A methionine in a loop, followed by two leucines, gave this site on a Pseudomonas DUF1983 domain-containing protein its most distinctive feature. Around it lay helices bearing asparagines and acidic residues, and strands with a mix of polar and nonpolar side chains.

Target sequence: MPMTIQAFILMDKNGVIIGRVDPIQLTPKIQGKFSPTTEFSKYKPIFSELEHAANNMLLSHADEIEKKIDAMDFYATRDDQPEKKLKFKRLQIMGGEAIFEPQQVLHDKLIQQ

Starting design, a helical minibinder of 75 residues: NVPIEERYKYYRELQDIKDKLEEEYPDVSEEIFYIALEKVYEELIKEDIPPDEEILKKKFEEYLEKAKEFVKELQ

This is the structural model for those sequences.
């Protein structure tokens, strides 16, 4: 029996909502449909740059972009727990999807229900 | 030679292997680590090598010693 998967609200470091992720899977990484807000437009170029680098096998350049994205301190909240920040890393947004790696403790909690 | 739809998956698999190498070599400075990693990346692209942990670890270890020598020469 499939578990109901709750949505994630993605935010920048200032708490501005940049989009919603409706997850398709939670393991090994959280992955799902990304629905951006208008506030995402200022971040869209760096995610497009990552997609371009990966698609052209510019591997070291893609690693540099991933470091820049990690330094932007994006975080998520669950739709039903908007006050609890969920830390993660390696946020990738491309092709209308978002993928990110939760901290191990958070990942274990998402599996346990 | 990697199709476009597979290139992102290939990159993500490489990142998983990179993470394991970081765990296995915690005493290596970030500078030396990435010098060696860049050489591995260059070889992967040139030789069209799949993201295999054993292959990448062996290549990384070879380049790690060269990266240490390179940094030492800059001192």
């Amino acid at each position: 029996m499939p578990m109901t998967i709750q949505a994630f609200i993605l935010m920048d470091k200032n708490g501005v909502i940049i989009g919603r992720v409706d997850p398709i899977q939670l393991t090994p990484k959280i992955q799902g449909k990304f629905s951006p807000t208008t506030e995402f437009s200022k971040y869209k170029p760096i995610f497009s740059e990552l997609e371009h680098a990966a698609n052209n096998m510019l591997l070291s350049h893609a690693d540099e972009i991933e470091k820049k994205i990690d330094a932007m301190d994006f975080y998520a909240t669950r739709d039903d727990q908007p006050e609890k920040k969920l830390k993660f890393k390696r946020l990738q947004i491309m092709g209308g999807e978002a993928i990110f790696e939760p901290q191990q403790v958070l990942h274990d909690k998402l599996i346990q229900q | 030679n990697v199709p476009i739809e597979e290139r992102y998956k290939y990159y993500r698999e490489l990142q998983d292997i990179k993470d394991k190498l970081e765990e296995e070599y915690p005493d290596v400075s970030e500078e030396i680590f990435y010098i060696a990693l860049e050489k591995v990346y260059e070889e992967l692209i040139k030789e069209d090598i799949p993201p295999d942990e054993e292959i990448l670890k062996k290549k990384f270890e070879e380049y790690l010693e060269k990266a240490k020598e390179f940094v030492k020469e800059l001192q």

All structures and outcomes here were computed, with no assay behind any of them. The starting design could not be placed on the target with confidence.

The first variant combined Arg7Met in binder helix 1 with Leu37Glu and Ile45Met in helix 2, at positions with no assignable contacts. Predicted affinity fell, and the start was kept. The binding mode remained uncertain, so contacts offered no explanation.

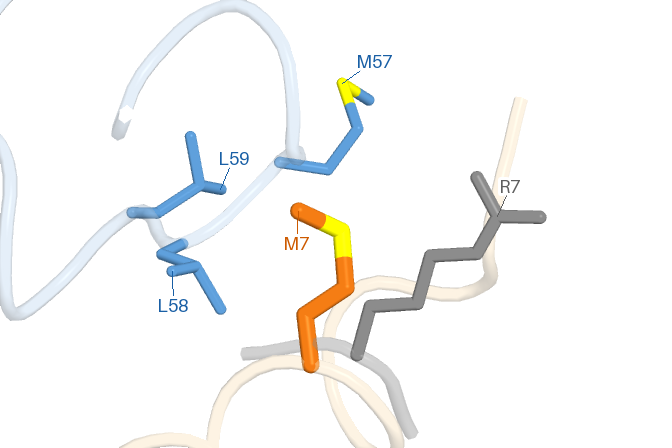
Arg7Met near target Met57, Leu58 and Leu59, with the old binder overlaid on the new pose, the old side chain gray, the new one orange and target residues blue. In every panel, a dashed line is a polar contact in that particular model; some don't hold up in repeat predictions, and the text doesn't count them.

Tyr34Glu put an acid in place of a helix 2 aromatic whose partners were unknown. Predicted binding was essentially unchanged, and the substitution was not retained. Glu34 found no consistent partner on the target.

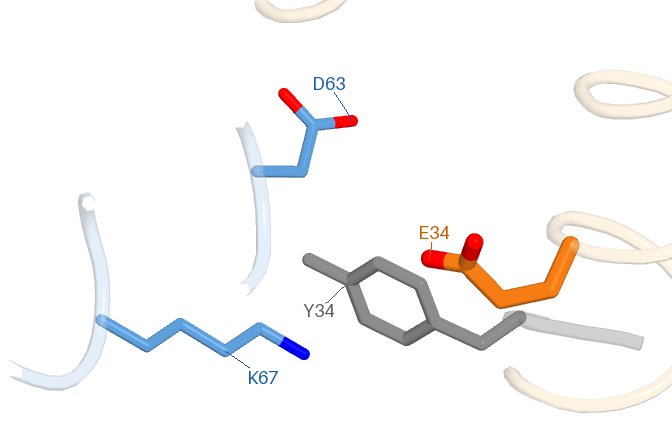
Tyr34Glu beside target Asp63 and Lys67.

Tyr8Leu replaced a helix 1 tyrosine, likewise without defined contacts. The variant ranked about level with the start, which stayed in place. Leu8 rested against target Met94, but that nonpolar contact was apparently too little to matter.

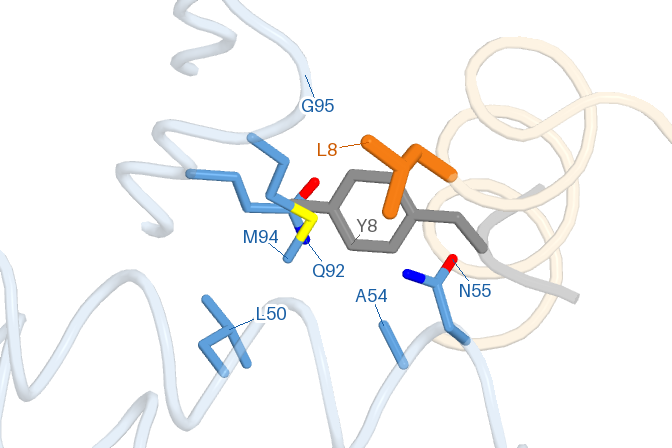
Tyr8Leu among target Ala54, Asn55, Met94 and Gly95.

Arg7Ile, Leu37Pro and Glu38Asn came next, again with no reliable picture of the old residues' contacts. Predicted affinity was lower, and the set was dropped. No clear pose emerged. Proline may have disrupted helix 2, although its effect was not isolated.

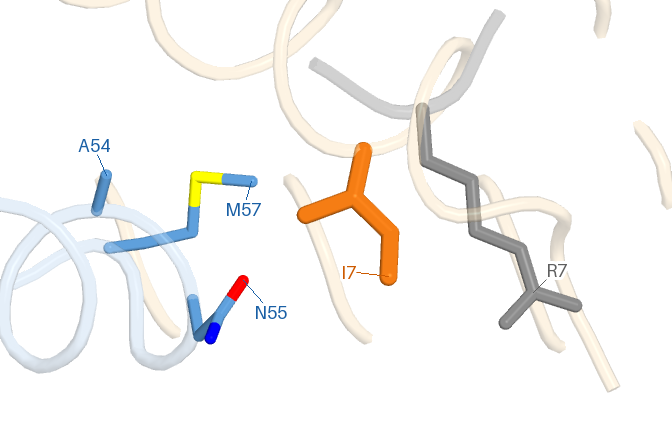
Arg7Ile near target Ala54, Asn55 and Met57, with the old binder overlaid on the new pose.

Tyr8Trp exchanged the still unplaced tyrosine for a larger aromatic. Predicted affinity rose sharply, and this became the best design so far. Trp8 packed against target Glu51, Asn55, Met94 and Gly95 and made a backbone hydrogen bond to Asn55. The broad indole probably bridged the target's helix and strand as neither tyrosine nor leucine could, anchoring the binder.

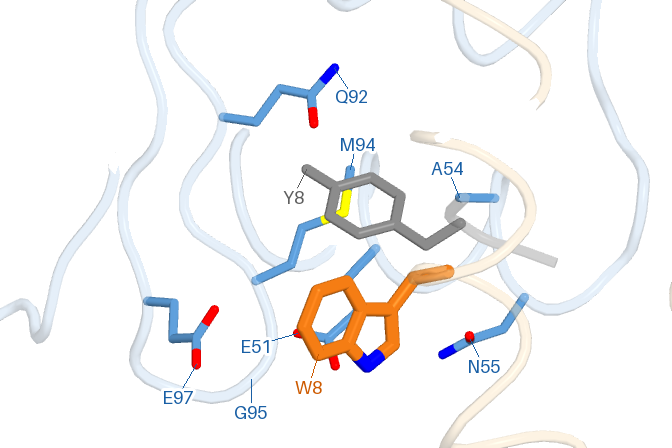
Tyr8Trp among target Glu51, Asn55, Met94 and Gly95.

Arg7Thr, Arg12Thr, Asp19Tyr and Tyr41Trp were made on that background. Binder Arg7 had contacted target Asn55, while Arg12 had hydrogen-bonded to Gln92, paired with Glu97 and touched Ile99. Binder Asp19 had formed a salt bridge with Arg90, and Tyr41 had bonded to the Ala54 backbone while lying against Met57 and Leu59. The variant ranked far worse and was discarded. It had no dependable pose, perhaps because losing salt bridges and enlarging a packed ring together unsettled the interface.

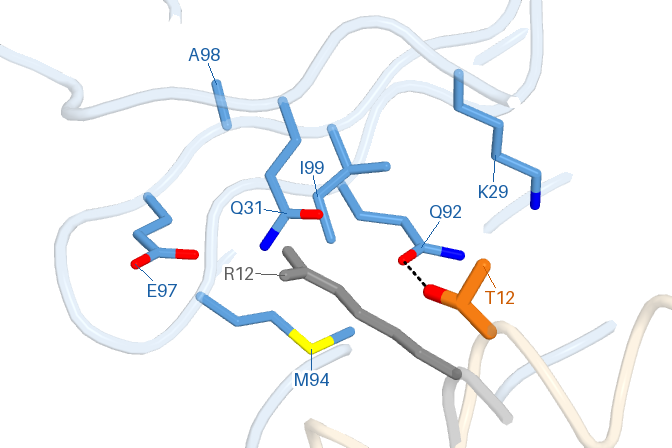
Arg12Thr near target Gln92, Glu97 and Ile99.

Arg12Ile, Gln15Ser and Glu22Lys all lay in helix 1. Arg12 had engaged target Gln92, Glu97 and Ile99, Gln15 had hydrogen-bonded to target Glu66 and Gln92, and Glu22 had lacked a regular partner. Predicted binding improved, and all three were carried forward. Ile12 kept the Ile99 contact, Ser15 hydrogen-bonded to target Arg90 and Gln92, and Lys22 paired with target Asp63. Binder Asp16 also reached Lys29 and Arg90, and binder Tyr11 reached Glu66. Better polar pairing may explain the joint gain, for which the Arg12 salt bridge was evidently dispensable.

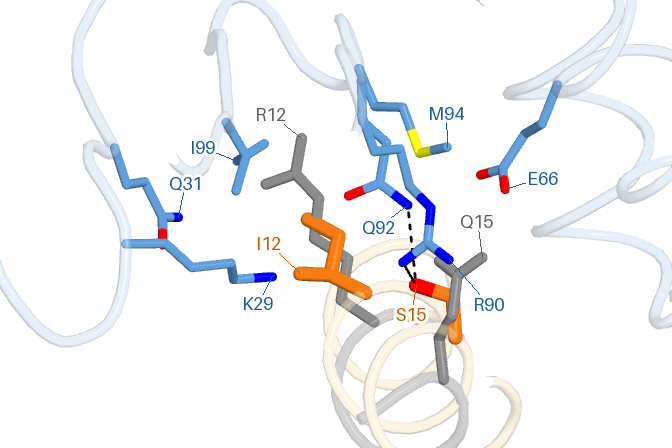
Arg12Ile and Gln15Ser with target Glu66, Arg90, Gln92 and Ile99.

Ile4Leu, Trp8His and Ile12Leu followed. The isoleucines had touched target Asn55 and Ile99, respectively, and the tryptophan had covered Met94, Gly95 and Glu97. Predicted affinity fell steeply, so none was kept. Both leucines preserved the old contacts, whereas His8 met target Ala54, Asn55 and Met94 but no longer Gly95 or Glu97. The smaller ring seemed the likeliest cause, despite its added hydrogen bond to Asn55, though it was not tested alone.

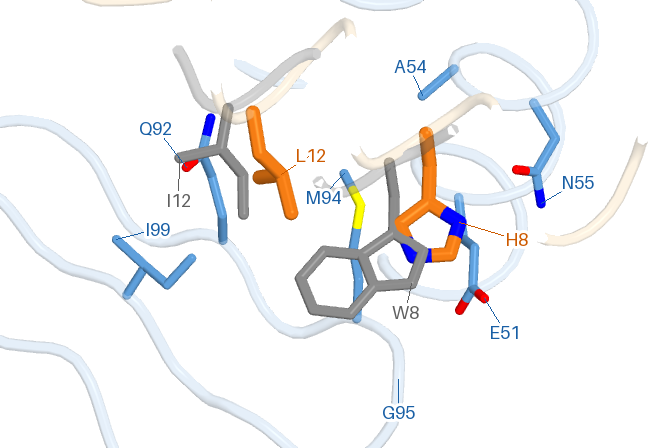
Trp8His and Ile12Leu with target Asn55, Met94, Gly95 and Ile99.

Glu42Phe changed a helix 2 residue that had only grazed target Met57. Predicted affinity held about steady, and glutamate stayed. Phe42 did pack against Met57, suggesting that extra coverage there added little by itself.

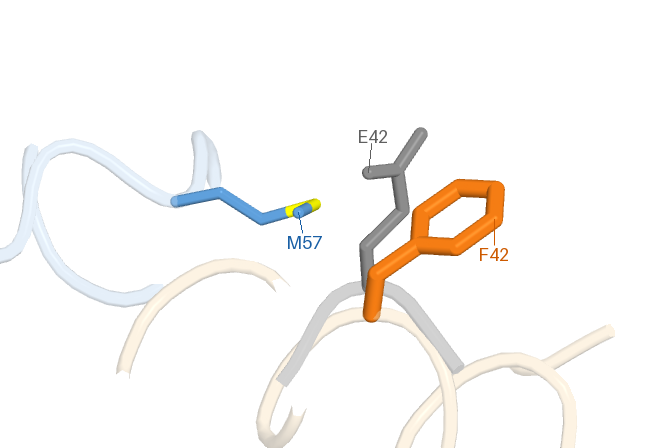
Glu42Phe beside target Met57.

Ile45Gly removed a helix 2 side chain that had leaned on target Met57. Predicted binding was reduced, and isoleucine was retained. Gly45 made no lasting contact, binder Asp16 lost Lys29 and Arg90, and binder Tyr34 lost Leu59. Both the missing nonpolar surface and glycine's tendency to loosen helices could have contributed.

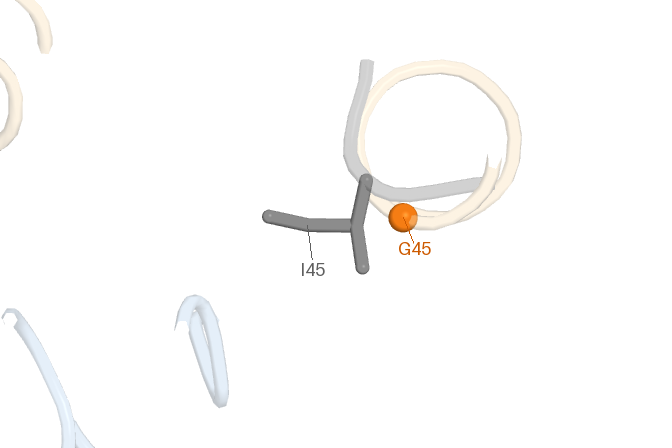
Ile45Gly, with the old binder overlaid on the new pose and no target residue near enough to draw.

Tyr34Lys, Tyr41Phe and Ile45Ser altered the same helix. Tyr34 had packed against target Leu59, Ser60 and Asp63, hydrogen-bonding to the last. Tyr41 had engaged target Ala54, Met57 and Leu59, and Ile45 had touched Met57. Predicted affinity was much lower, and the variant was set aside. Lys34 sat near the similarly charged target Lys67, Phe41 kept only Leu59, and Ser45 bonded to the Met57 backbone. Repulsion and thinner packing over the nonpolar patch were plausible joint causes.

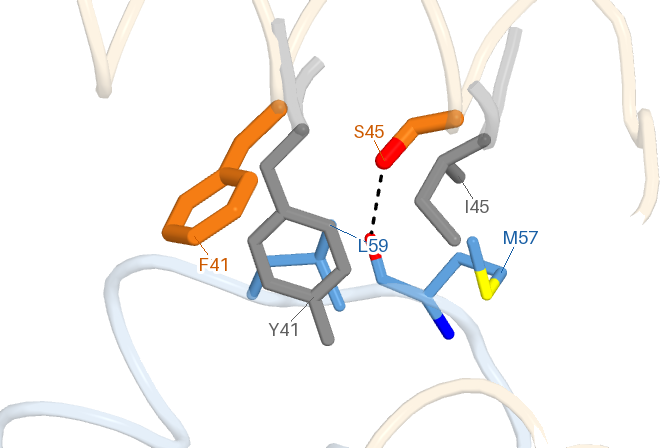
Tyr41Phe and Ile45Ser near target Met57 and Leu59, with the old binder overlaid on the new pose.

The next variant carried Trp8Ser, Lys18His and Glu38Ile. Trp8 had lain over target Met94, Gly95 and Glu97, Lys18 had paired with target Asp63, and Glu38 had touched target Leu59. It ranked far below the best design so far and was dropped. The binder could no longer be placed reliably, consistent with loss of the indole anchor, although the other substitutions may have shared responsibility.

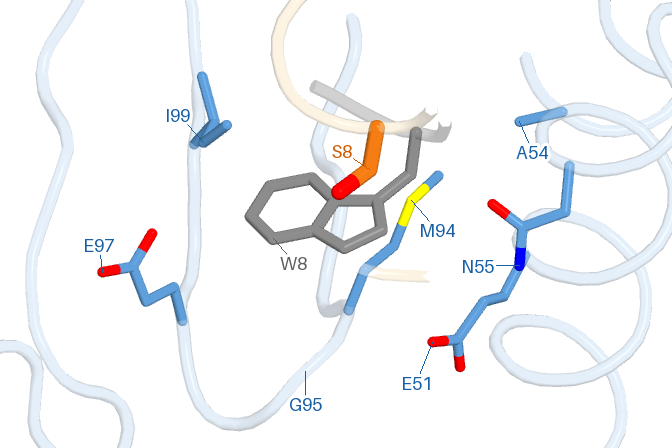
Trp8Ser among target Asn55, Met94, Gly95 and Glu97.

Ile4Thr, Glu5Asp and Ile45Arg came together. Ile4 had packed against target Asn55, Glu5 had brushed it, and Ile45 had met target Met57. Predicted binding was greatly reduced, and the set was rejected. The new residues kept those same partners, so local contacts did not explain the drop. Farther away, binder Asp16 lost Lys29 and Arg90 and binder Tyr34 lost Leu59, hinting that the more polar side chains had shifted the fit.

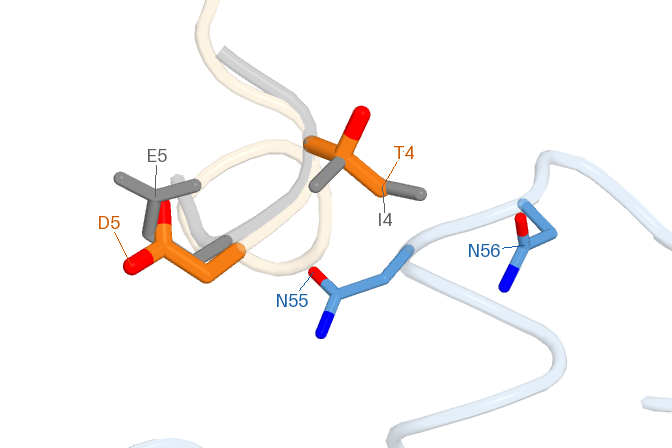
Ile4Thr and Glu5Asp beside target Asn55 and Asn56.

Arg7His, Tyr41Met, Glu42Phe and Ile45Val surrounded target Met57, which all the old residues had touched, Glu42 only lightly. Arg7 had also hydrogen-bonded to the target backbone at Asn55, and Tyr41 at Ala54. Predicted affinity rose, making this the best design so far. All the new side chains packed against Met57, His7 kept the bond to Asn55, and Met41 still covered target Leu59 but gave up the Ala54 bond. Since Glu42Phe alone had been neutral, the gain probably required the other substitutions, perhaps through a closer collective fit.

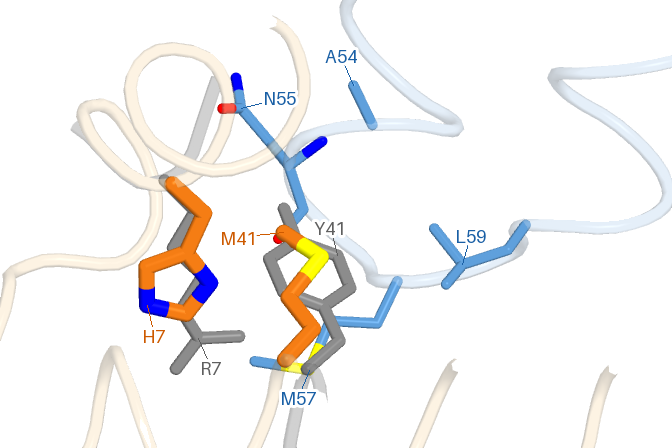
Arg7His and Tyr41Met with target Ala54, Asn55, Met57 and Leu59.

Glu5His, Trp8Asn, Tyr11Met and Val45Met were then introduced. Glu5 had skimmed target Asn55, Trp8 had spanned target Asn55, Met94, Gly95 and Glu97, and Val45 had touched Met57. Tyr11 had nestled among target Ala54, Leu59, Ala62, Glu66 and Met94, hydrogen-bonding to Glu66. Predicted affinity dropped heavily, and nothing was carried forward. With no trustworthy pose, the cost of removing both aromatics could only be inferred.

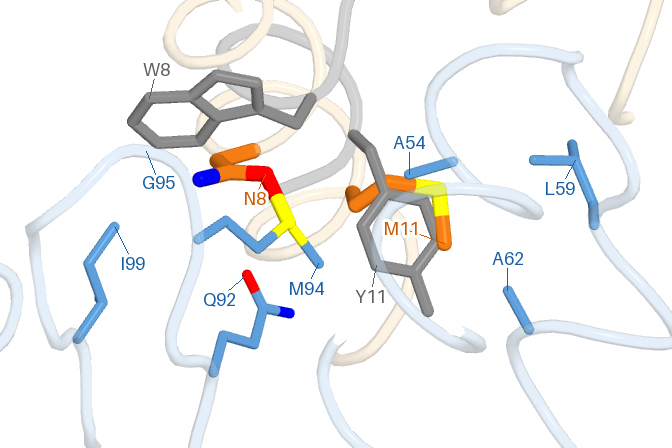
Tyr11Met and Trp8Asn with target Ala54, Leu59, Ala62, Met94 and Gly95.

Glu5Asn, Trp8Thr, Tyr11Phe and Ser15Trp revisited three of those positions and added the serine that had bonded to target Arg90 and Gln92. This variant also ranked far worse and was discarded. Thr8 reached only target Met94, and Phe11, lacking a hydroxyl, lost the bond to Glu66. Asn5 bonded to target Asn55, and Trp15 packed broadly and bonded to Glu66 itself, but these gains apparently could not offset the losses.

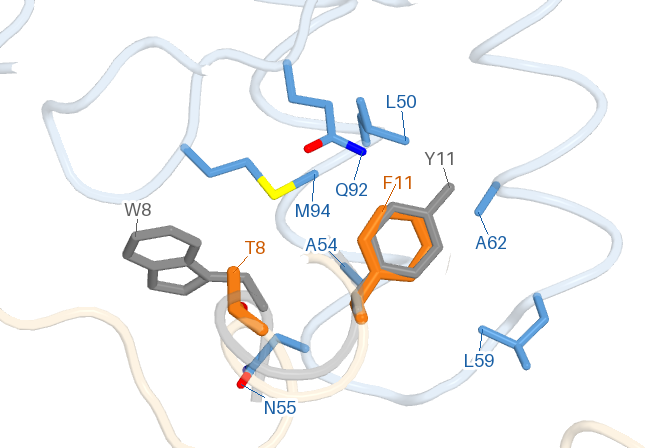
Tyr11Phe and Trp8Thr with target Ala54, Asn55, Leu59, Ala62 and Met94.

Glu13Lys, Ile32Leu and Leu56Ile changed one residue in each binder helix, none in sustained contact with the target. Predicted affinity was higher, and the set was kept. The new residues also stayed off the interface, while binder Ser15 gained a hydrogen bond to Arg90 and binder Ile12 lost a backbone bond to Lys29. These contacts did not clearly account for the improvement, which might reflect internal packing or overall charge.

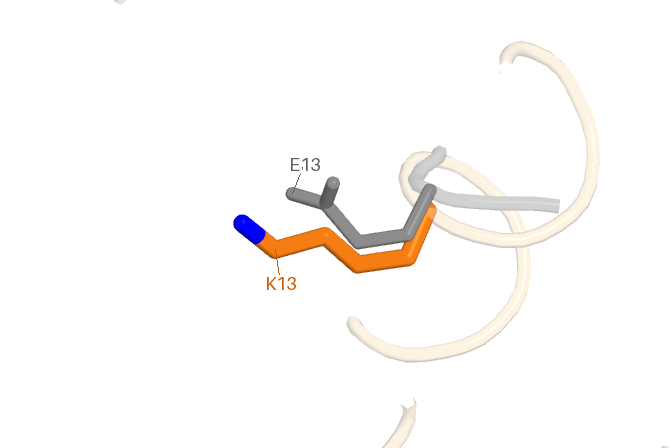
Glu13Lys, with no target residue near enough to draw.

That variant was the best overall, with a confidently modelled interface and predicted affinity far above that of the start.

Final sequence: NVPIEEHWKYYIKLSDIKDKLKEEYPDVSEELFYIALEKVMFELVKEDIPPDEEIIKKKFEEYLEKAKEFVKELQ

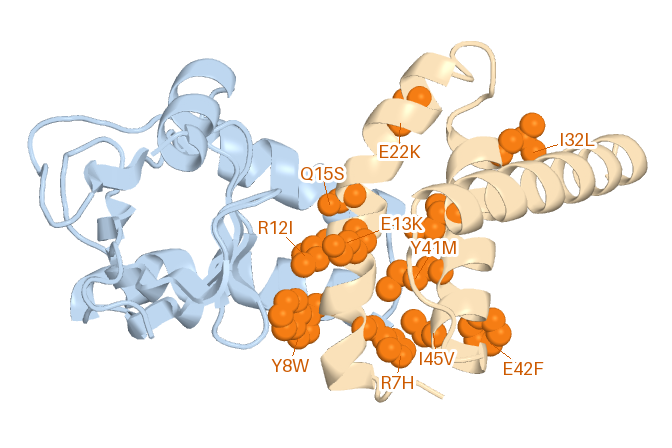
The final complex, with the target pale blue, the binder pale orange and side chains that differ from the start as orange spheres.

Above all, the predictions favored tryptophan at binder position 8, spanning target Asn55, Met94, Gly95 and Glu97. It was the only substitution shown to help alone. Nearby, the better designs kept Tyr11, its ring in a largely nonpolar pocket and its hydroxyl directed at target Glu66. The rest of helix 1 offered Ile4 and His7 to target Asn55, Ile12 to Ile99, and a small polar Ser15 to Arg90 and Gln92. Its charges complemented the target's, with binder Asp16 facing Lys29 and Arg90, Asp19 facing Arg90, and Lys18 facing Asp63.

On helix 2, the predictions favored nonpolar cover for target Met57 and Leu59, supplied by Leu37, Met41, Phe42 and Val45, with Tyr34 and Glu38 adding packing and hydrogen bonds. Most of these preferences rested on grouped substitutions or final contacts. With that caution, the predictions argued against smaller side chains at position 8, replacing Tyr11, proline within helix 2, and glycine or polar residues at position 45.